A positively charged arginine marks the most distinctive spot on this site, and the starting binder faces it with two acidic side chains. The target is a toxin of the RelE/ParE family from the bacterium Ligilactobacillus agilis. The binder is a nanobody. Every structure and every outcome described here is computed; nothing has been measured.

Target sequence: MKITAQADKDIRNIYEYIAYDLQSPKNASNQLERIEKCIMSLDHLPKRYRFYDREPWKTRGLRIVPIDNYCVFYFVDDDNLTVSIIRVMYSGRDIIAQLSQQNSSLR

Starting binder sequence: QVQLVESGGGLVQPGRSLRLSCAASGYSSGFFYMAWYRQAPGKQRELVASIIFDDDINYADSVKGRFTISRDNGKNTVYLQMNSLKPEDTAVYYCNVGKNSYWGQGTQVTVSS

Predicted starting complex, target first:
């Protein structure tokens, strides 16, 4: 399991927004728990979730799993037996714009 | 197959210090939530300290100012520095990662004259 630097920042930003901007630290902790459990669960049967249906990400093998109001985006690397978490985003965001920014850092 | 290895427990006199360590293995990424809990005989398990990421730290009131939680940067090792130990700190101390997901076997801390 690998979590990219941007995915780590995404998760921290989600936690800090709920905890501090919304002043709801208990809800923030609960949301973090559910996101972390979802990510950890991807070590088992990681291909059970669908491909993201937009190109070029679909052909590149990007997968999406919903968790509450968020989406976790990840790749499965069969050659290295590794799951890579790329992004975690609120489902109401402009996903295409955010993923397009990520493309330049996906080598 | 996350495995937690706890160390640092023991028998000490009141006023002394102990340092607990917990190393998590079998998961190559860092956990966002790491914590120490304790359970005294006949009591429910209680949170002692938690750390979220590397900077959101919480303590039980009974240990504030005496105990310090810390972790390695980006690694799955969490520590509990326990200073000014009191008899009421006597308990089995449990490492927790992933908030209720993984638990250590526990390490006994006994504070007695």
């Amino acid at each position: 399991m690998k979590i990219t630097a941007q995915a780590d920042k995404d998760i921290r930003n989600i936690y800090e927004y709920i905890a501090y901007d919304l002043q709801s630290p208990k809800n923030a902790s609960n949301q973090l728990e559910r996101i972390e459990k979802c990510i950890m669960s991807l070590d088992h049967l990681p291909k059970r979730y669908r491909f993201y249906d937009r190109e070029p990400w679909k052909t590149r093998g990007l997968r999406i799993v919903p968790i509450d109001n968020y989406c976790v985006f990840y790749f499965v690397d069969d050659d290295n037996l590794t799951v890579s978490i790329i992004r975690v985003m609120y489902s109401g965001r402009d996903i295409i714009a955010q993923l397009s920014q990520q493309n330049s850092s996906l080598r | 197959q996350v495995q937690l290895v706890e160390s640092g427990g023991g028998l000490v006199q009141p006023g002394r210090s102990l340092r607990l360590s917990c190393a998590a293995s079998g998961y190559s990424s860092g956990f966002f939530y790491m914590a120490w809990y304790r359970q005294a005989p006949g009591k429910q398990r209680e949170l002692v300290a938690s750390i979220i990421f590397d900077d959101d730290i919480n303590y039980a009131d009974s240990v504030k100012g005496r105990f310090t939680i810390s972790r390695d940067n980006g690694k799955n090792t969490v520590y509990l520095q326990m200073n000014s130990l009191k008899p009421e700190d006597t308990a089995v101390y449990y490492c927790n990662v992933g908030k209720n997901s993984y638990w250590g076997q526990g390490t006994q801390v006994t504070v007695s004259s």

Residues are numbered sequentially along each chain, not by an antibody scheme. The arginine is the target's R12, and the binder's D54 and D55 in CDR2 form salt bridges with it. Beside them, the binder's F53 lies against the target's I11, R12, Y15 and L32. The binder's F32, in CDR1, covers I3, I11, L32 and E36. At the edge, its Y27 and F31 meet the target's methionines M1 and M40. From CDR3, its K99 reaches S29, N30 and E33. Each step below tries two replacements on the best design so far.

Step 1: S29N and F32T

These two CDR1 replacements together are predicted to be badly damaging, so the starting design stands. The binder's F32 touches the target's I3, I11, L32 and E36. T32 keeps only L32 and E36, adding a side-chain hydrogen bond to E36. N29 still touches I3 and gains a hydrogen bond to the backbone of M1. A likely reason is size: threonine is too small to cover the greasy patch that phenylalanine covers.

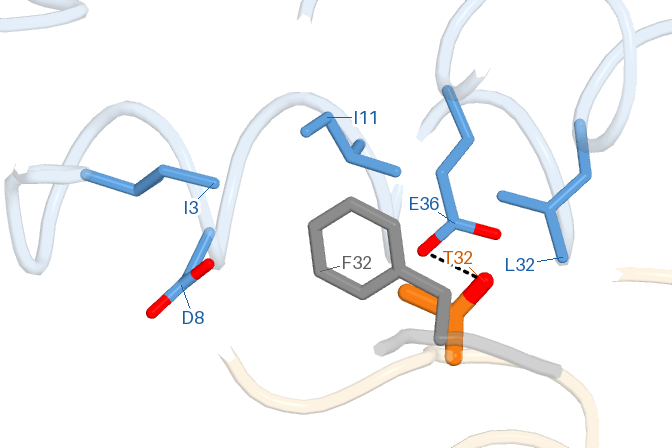
Close-up of F32T, with the old side chain in gray, the new one in orange and the target's I3, D8, I11, L32 and E36 in blue. Here and below, any dashes link polar atoms that lie close in one sampled model; the text counts only contacts that most of the models share.

Step 2: Y27L and Y102M

Predicted affinity decreases with this pair, in CDR1 and CDR3, and the starting design is kept. The binder's Y27 rests against both M1 and M40 of the target, while L27 reaches only M1. At position 102, methionine keeps the tyrosine's contact with M40. Elsewhere, the binder's D56 loses its hydrogen bond to Y20. Leucine's smaller, non-aromatic side chain probably spans the two methionines less well.

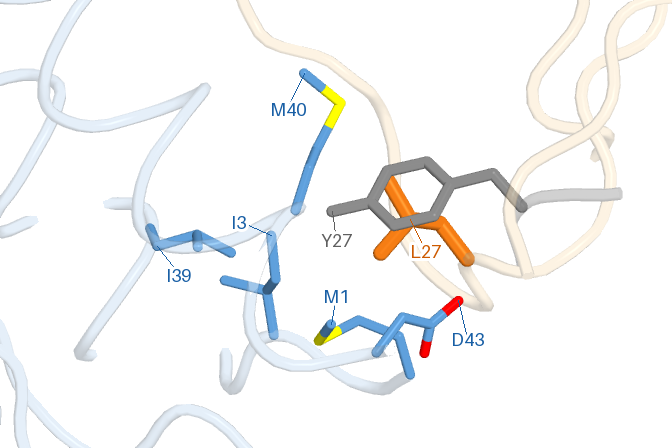
Close-up of Y27L, with the target's M1, I3, I39, M40 and D43.

Step 3: S29D and F53V

The pair, in CDR1 and CDR2, is far inferior by the score, and the best design so far is still the start. No reliable pose comes out of the model, so the new contacts can't be read. What is at stake is clearer: the binder's F53 touches I11, R12, Y15 and L32, and its S29 touches I3. Valine is much smaller than phenylalanine and would probably leave part of that surface uncovered.

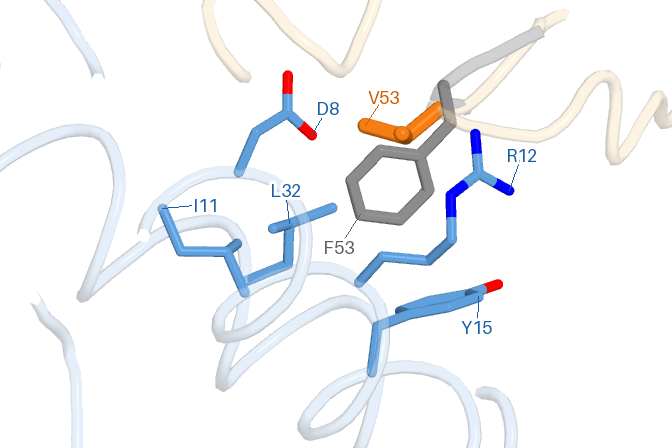
F53V laid onto the earlier design's pose, with the target's D8, I11, R12, Y15 and L32.

Step 4: G98R and K99I

These neighboring CDR3 replacements are predicted to diminish binding, and neither is carried forward. The binder's K99 hydrogen-bonds to the target's S29 and N30 and lies along E33. I99 swings to E36, K37 and M40 instead. R98 picks up a hydrogen bond to S29 and contact with E33, where glycine only grazed the surface. Isoleucine can't replace lysine's polar contacts, which may be part of the cost.

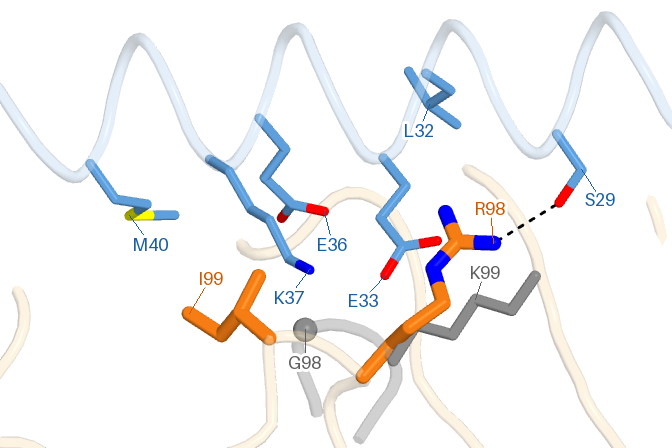
Close-up of K99I and G98R, the old binder laid onto the new pose, with the target's S29, L32, E33, E36, K37 and M40.

Step 5: S28K and I52P

Together, these replacements in CDR1 and CDR2 are predicted to be severely damaging, and the start remains the reference. The binder's S28 hydrogen-bonds to the backbone of the target's M1, and its I52 sits against Y15. The variant's pose is too uncertain to show what becomes of either contact. Proline is stiffer than isoleucine and may not suit this loop, though the lysine could equally be at fault.

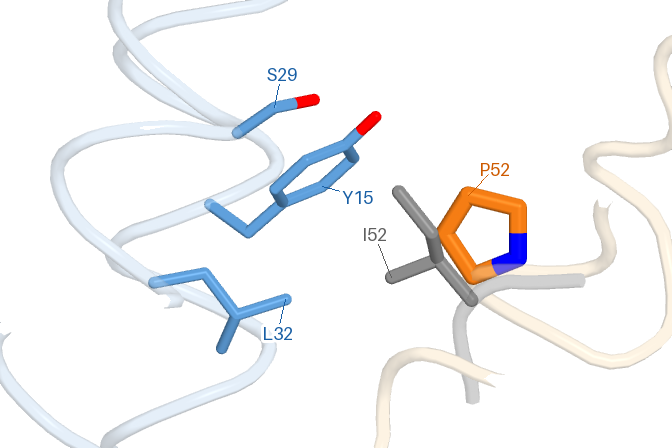
Close-up of I52P, with the target's Y15, S29 and L32.

Step 6: G30Q and D56I

This pair, in CDR1 and CDR2, is predicted to boost binding, and it becomes the best design so far. The binder's D56 had hydrogen bonds to the target's Y15 and Y20 as well as contact with Y15. I56 gives up both hydrogen bonds and keeps the contact. Q30 merely brushes D8 and E36. The gain may come from a greasy side chain suiting the aromatic Y15 better than a charged one does, but the two replacements are never separated.

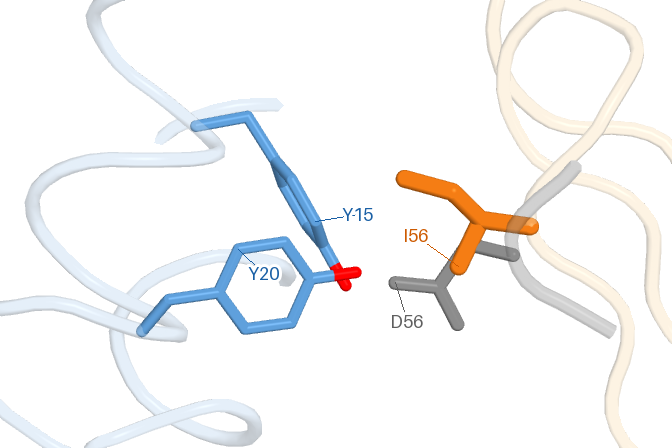
Close-up of D56I, with the target's Y15 and Y20.

Step 7: D54Y and Y102A

The CDR2 and CDR3 replacements are jointly predicted to cost a great deal of affinity, so the design from step 6 stays. In it, the binder's D54 forms a salt bridge with the target's R12, and its Y102 touches M40. The variant has no dependable pose. Tyrosine carries no negative charge to pair with R12, and alanine offers M40 very little, so either change could contribute.

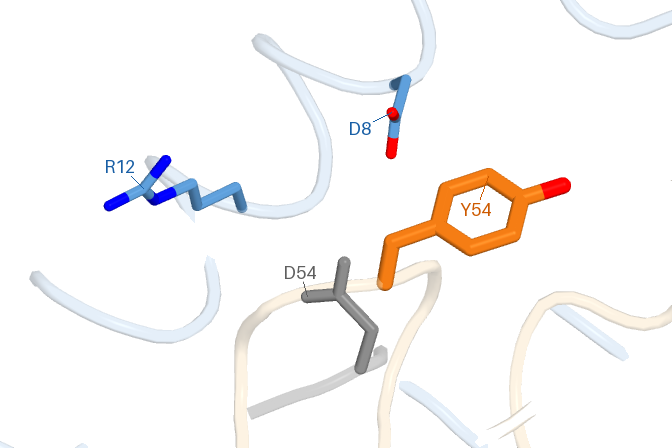
Close-up of D54Y, with the target's D8 and R12.

Step 8: F53L and K99R

By the score, this CDR2 and CDR3 pair is inferior by a wide margin, and it is dropped. The binder's F53 covers I11, R12, Y15 and L32 of the target; its K99 hydrogen-bonds to N30 and touches S29 and E33. Their replacements can't be placed with confidence. Leucine is greasy but smaller than phenylalanine and not aromatic, which may matter here as it may have for valine in step 3.

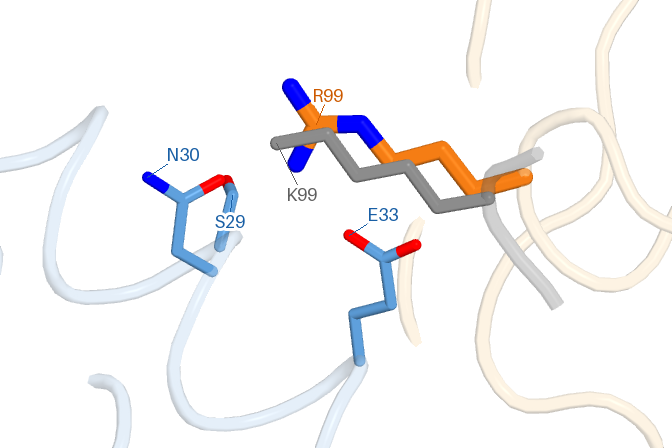
Close-up of K99R, with the target's S29, N30 and E33.

Step 9: Y27G and G98R

A large loss of affinity is predicted for these replacements in CDR1 and CDR3, and the step 6 design holds. Glycine removes the whole side chain with which the binder's Y27 touches M1 and M40. At position 98, arginine puts a long side chain where glycine just skims the target's E33 and E36. The modelled pose is unreliable, but lost contact at one position and crowding at the other are both plausible.

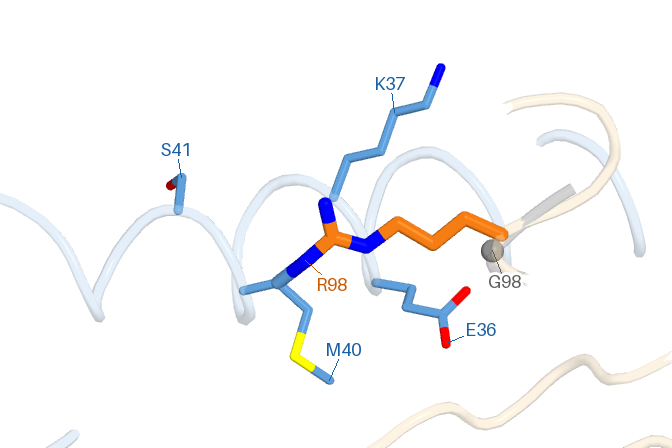
Close-up of G98R, with the target's E36, K37, M40 and S41.

Step 10: D55E and S101R

This CDR2 and CDR3 pair is predicted to be strongly damaging and goes no further. The binder's D55 pairs with the target's R12, and glutamate would keep that negative charge on a longer side chain. The binder's S101 lies close to K37 and M40 with little real contact. An arginine there would bring positive charge toward the positive K37, a likely source of trouble. With no trustworthy pose, this can't be checked.

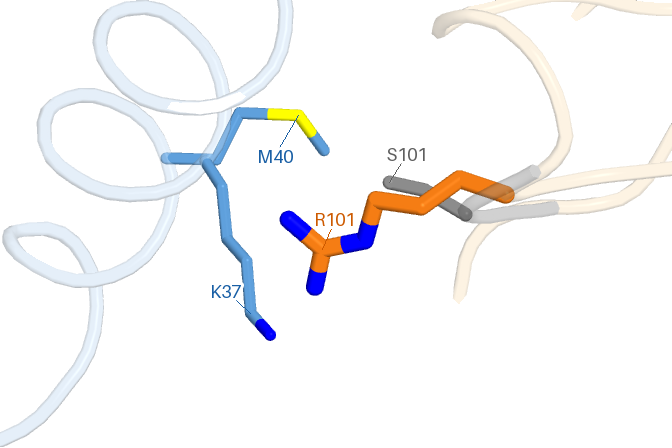
Close-up of S101R, with the target's K37 and M40.

Step 11: F32L and N100Q

Predicted affinity falls steeply with these replacements in CDR1 and CDR3, and the best design so far is unchanged. L32 keeps the binder's contact with I11, L32 and E36 of the target, and its backbone hydrogen bond to E36, but loses I3. Q100 skims E33 just as N100 did. The listed contacts change too little to account for so large a drop; the lost aromatic ring is the plainest suspect.

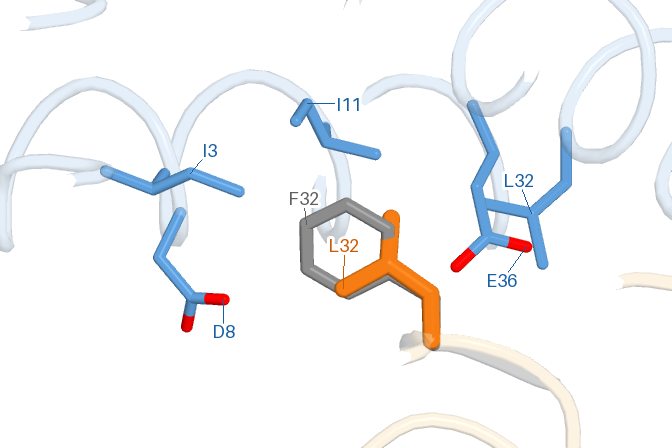
Close-up of F32L, with the target's I3, D8, I11, L32 and E36.

Step 12: S29A and K99S

The score barely moves with this CDR1 and CDR3 pair: it is predicted to be tolerated, but it is not carried forward. A29 still touches the target's M1 and I3. S99 gives up the lysine's hold on S29 and N30, stays against E33, and hydrogen-bonds to E36 through its side chain. A small polar residue can apparently find other partners here.

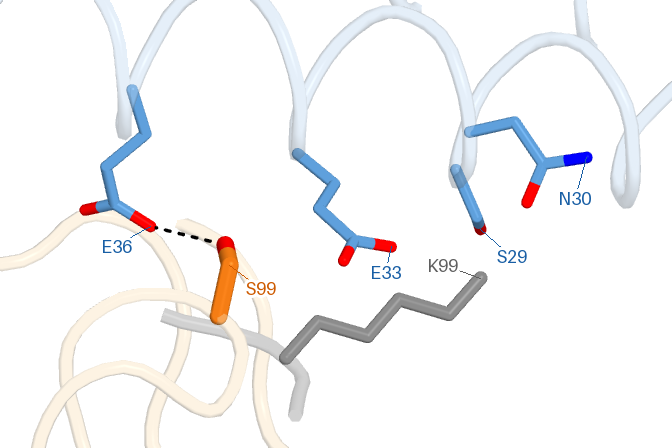
Close-up of K99S, with the target's S29, N30, E33 and E36.

Step 13: D55Y and N100H

Predicted binding is about the same after these CDR2 and CDR3 replacements, and the step 6 design remains in place. The binder's D55 loses its salt bridge with the target's R12, and Y55 turns to E16 with a hydrogen bond and close contact. H100 adds a hydrogen bond to E33. Since D54 still offers R12 a negative charge, the loss of one acid may be affordable.

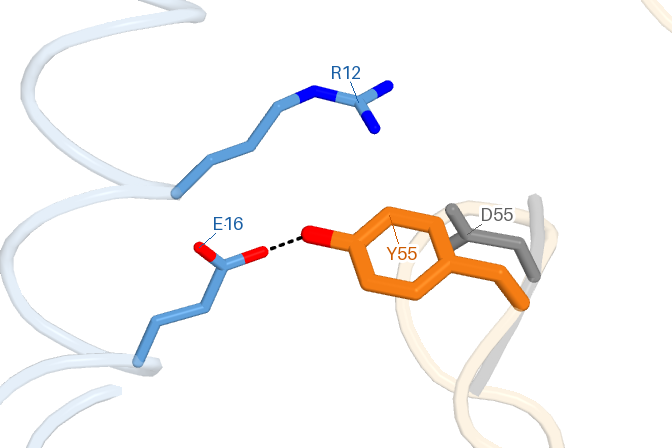
Close-up of D55Y, with the target's R12 and E16.

Step 14: I56V and G98S

No real change is predicted for this pair, in CDR2 and CDR3, and it is left aside. V56 keeps the isoleucine's contact with the target's Y15. S98 settles against E36, where glycine came only marginally close. Valine is nearly as greasy as isoleucine, and serine is small, so neither probably disturbs the fit much.

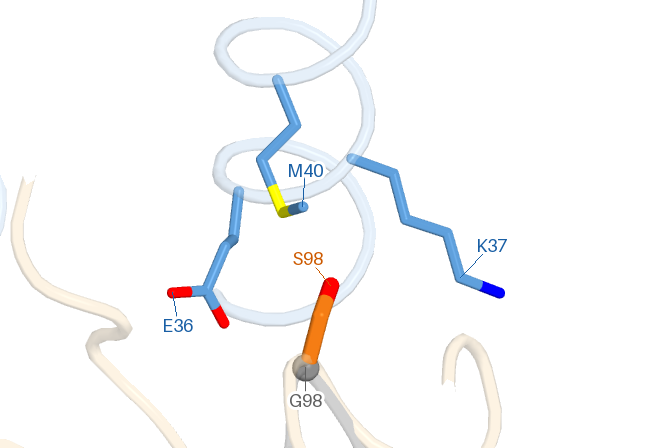
Close-up of G98S, with the target's E36, K37 and M40.

Step 15: S28I and M34K

These two CDR1 replacements are predicted to weaken binding, and neither is kept. The binder's S28 loses its hydrogen bond to the backbone of M1, which isoleucine's side chain can't make. Position 34 has no lasting contact with the target before or after. The binder's Y27 also comes away from M1 and M40. Which replacement causes that shift is not clear.

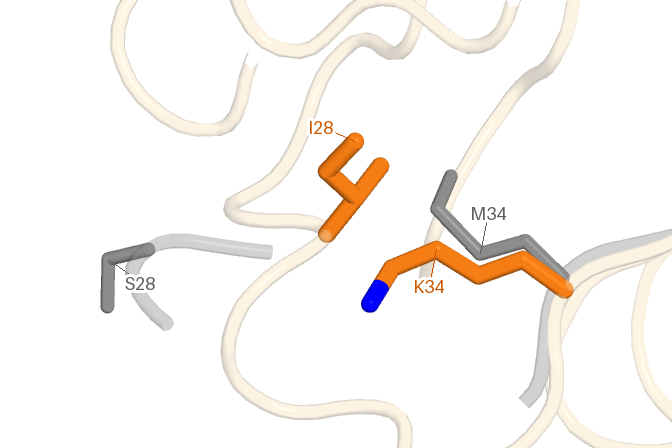
Close-up of S28I and M34K, the old binder laid onto the new pose, with no target residue close enough to be drawn.

Step 16: Y27G and F31V

The pair, again in CDR1, is inferior by the score, so the design from step 6 stands. G27 is left with only marginal contact with the target's M1 and D43, where tyrosine lay against M1 and M40. V31 still touches M40. The binder's S28 loses its hydrogen bond to the backbone of M1. The missing tyrosine side chain is the likeliest cause.

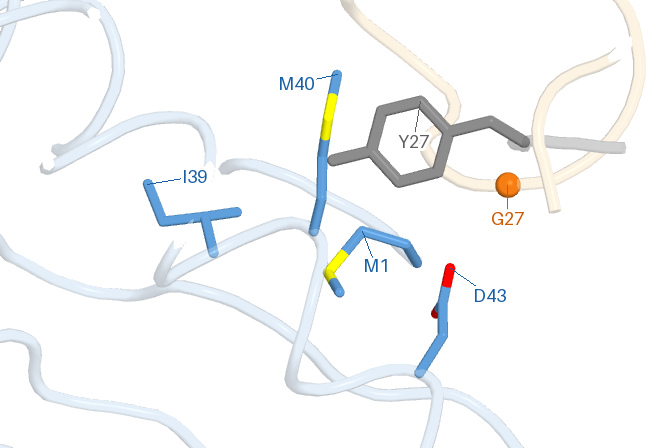
Close-up of Y27G, with the target's M1, I39, M40 and D43.

Step 17: F53W and Y102V

This CDR2 and CDR3 pair is predicted to be advantageous, and it becomes the best design so far. W53 keeps all the phenylalanine's contacts, with I11, R12, Y15 and L32 of the target, and adds a hydrogen bond to D8. V102 has only slight contact with M40, and the binder's D54 loses its salt bridge with R12. The larger aromatic side chain plausibly outweighs those losses.

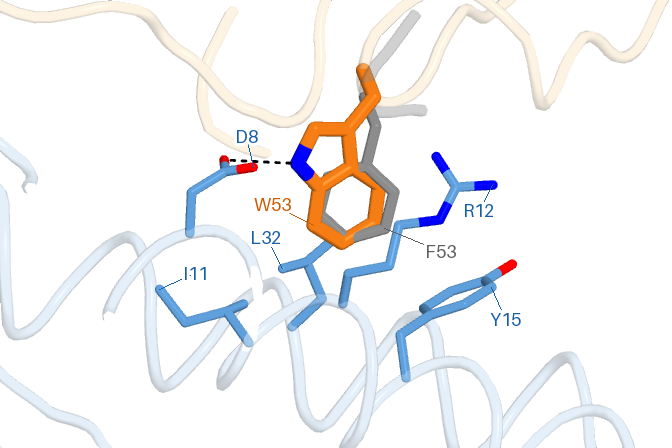
Close-up of F53W, with the target's D8, I11, R12, Y15 and L32.

Step 18: D55W and K99R

A severe drop in affinity is predicted for these CDR2 and CDR3 replacements, and the step 17 design is retained. In it, the binder's D55 is the only acid still bridging to the target's R12, and tryptophan has no charge to offer. That may be why this loss looks worse than D55Y did in step 13, though K99R is present too and the pose is unclear.

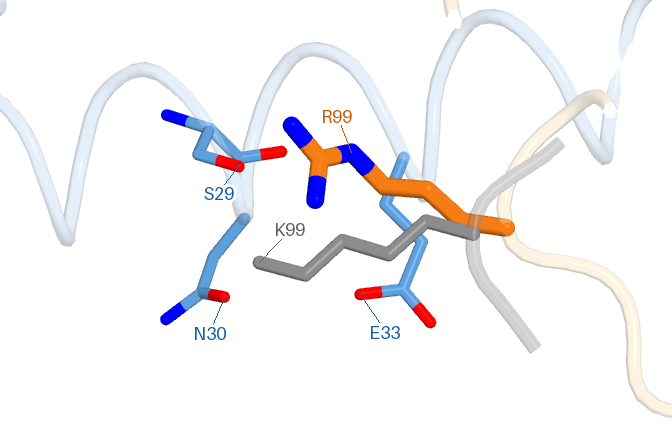
K99R laid onto the earlier design's pose, with the target's S29, N30 and E33.

Step 19: F32G and K99R

Together, these CDR1 and CDR3 replacements are predicted to be highly damaging, and they are not adopted. G32 keeps the backbone hydrogen bond to the target's E36 but none of the phenylalanine's side-chain contacts. R99 gains a salt bridge with E33 and hydrogen bonds to S29. The binder shifts, though, and its D55 loses R12. New polar contacts apparently don't make up for the missing aromatic side chain.

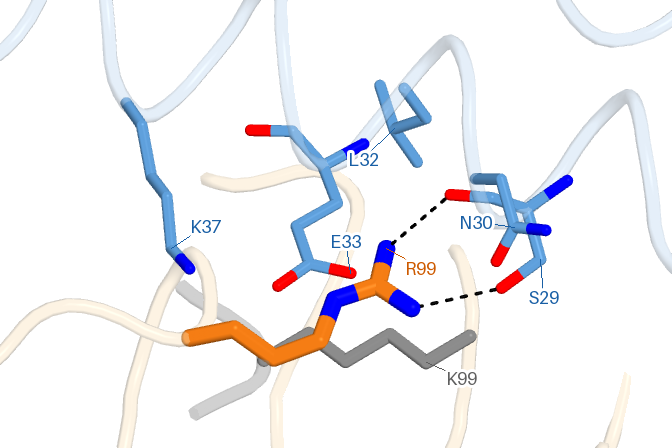
Close-up of K99R, with the target's S29, N30, L32, E33 and K37.

The best design overall is the one from step 17, with G30Q, F53W, D56I and Y102V. Its predicted gain over the start is large.

Final binder sequence: QVQLVESGGGLVQPGRSLRLSCAASGYSSQFFYMAWYRQAPGKQRELVASIIWDDIINYADSVKGRFTISRDNGKNTVYLQMNSLKPEDTAVYYCNVGKNSVWGQGTQVTVSS

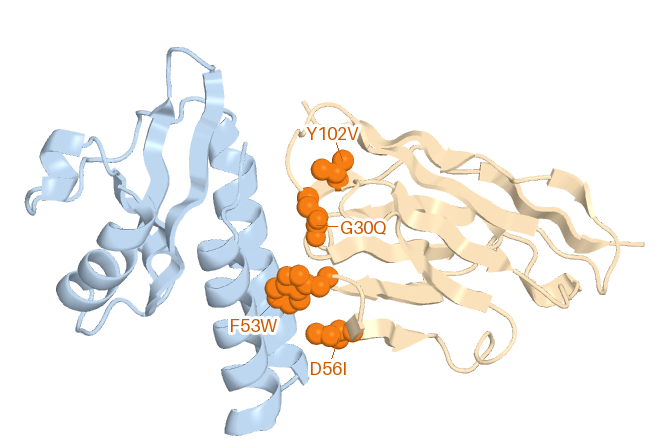
The whole final complex, target in pale blue and binder in pale orange, with the side chains that differ from the start as orange spheres.

What this target wants from a binder

The predictions favor large aromatic side chains at the center. At binder position 53, phenylalanine works and tryptophan looks better, while the steps with valine or leucine fall far behind. At position 32, phenylalanine is the one to keep: threonine, leucine and glycine all come with large losses. At 27, tyrosine suits the target's M1 and M40, and leucine and glycine both look worse.

Next to Y15, position 56 favors a greasy residue, isoleucine or valine. Facing R12, an acid at 55 is the safer choice, especially once D54 has let go. S28 seems useful for its hydrogen bond to M1.

In CDR3, position 98 should stay small, as glycine or serine; both arginine trials score worse. Position 99 accepts lysine or serine, while arginine there appears only in steps with large losses. Replacements always came in pairs, so each of these lessons is a strong hint rather than an isolated result.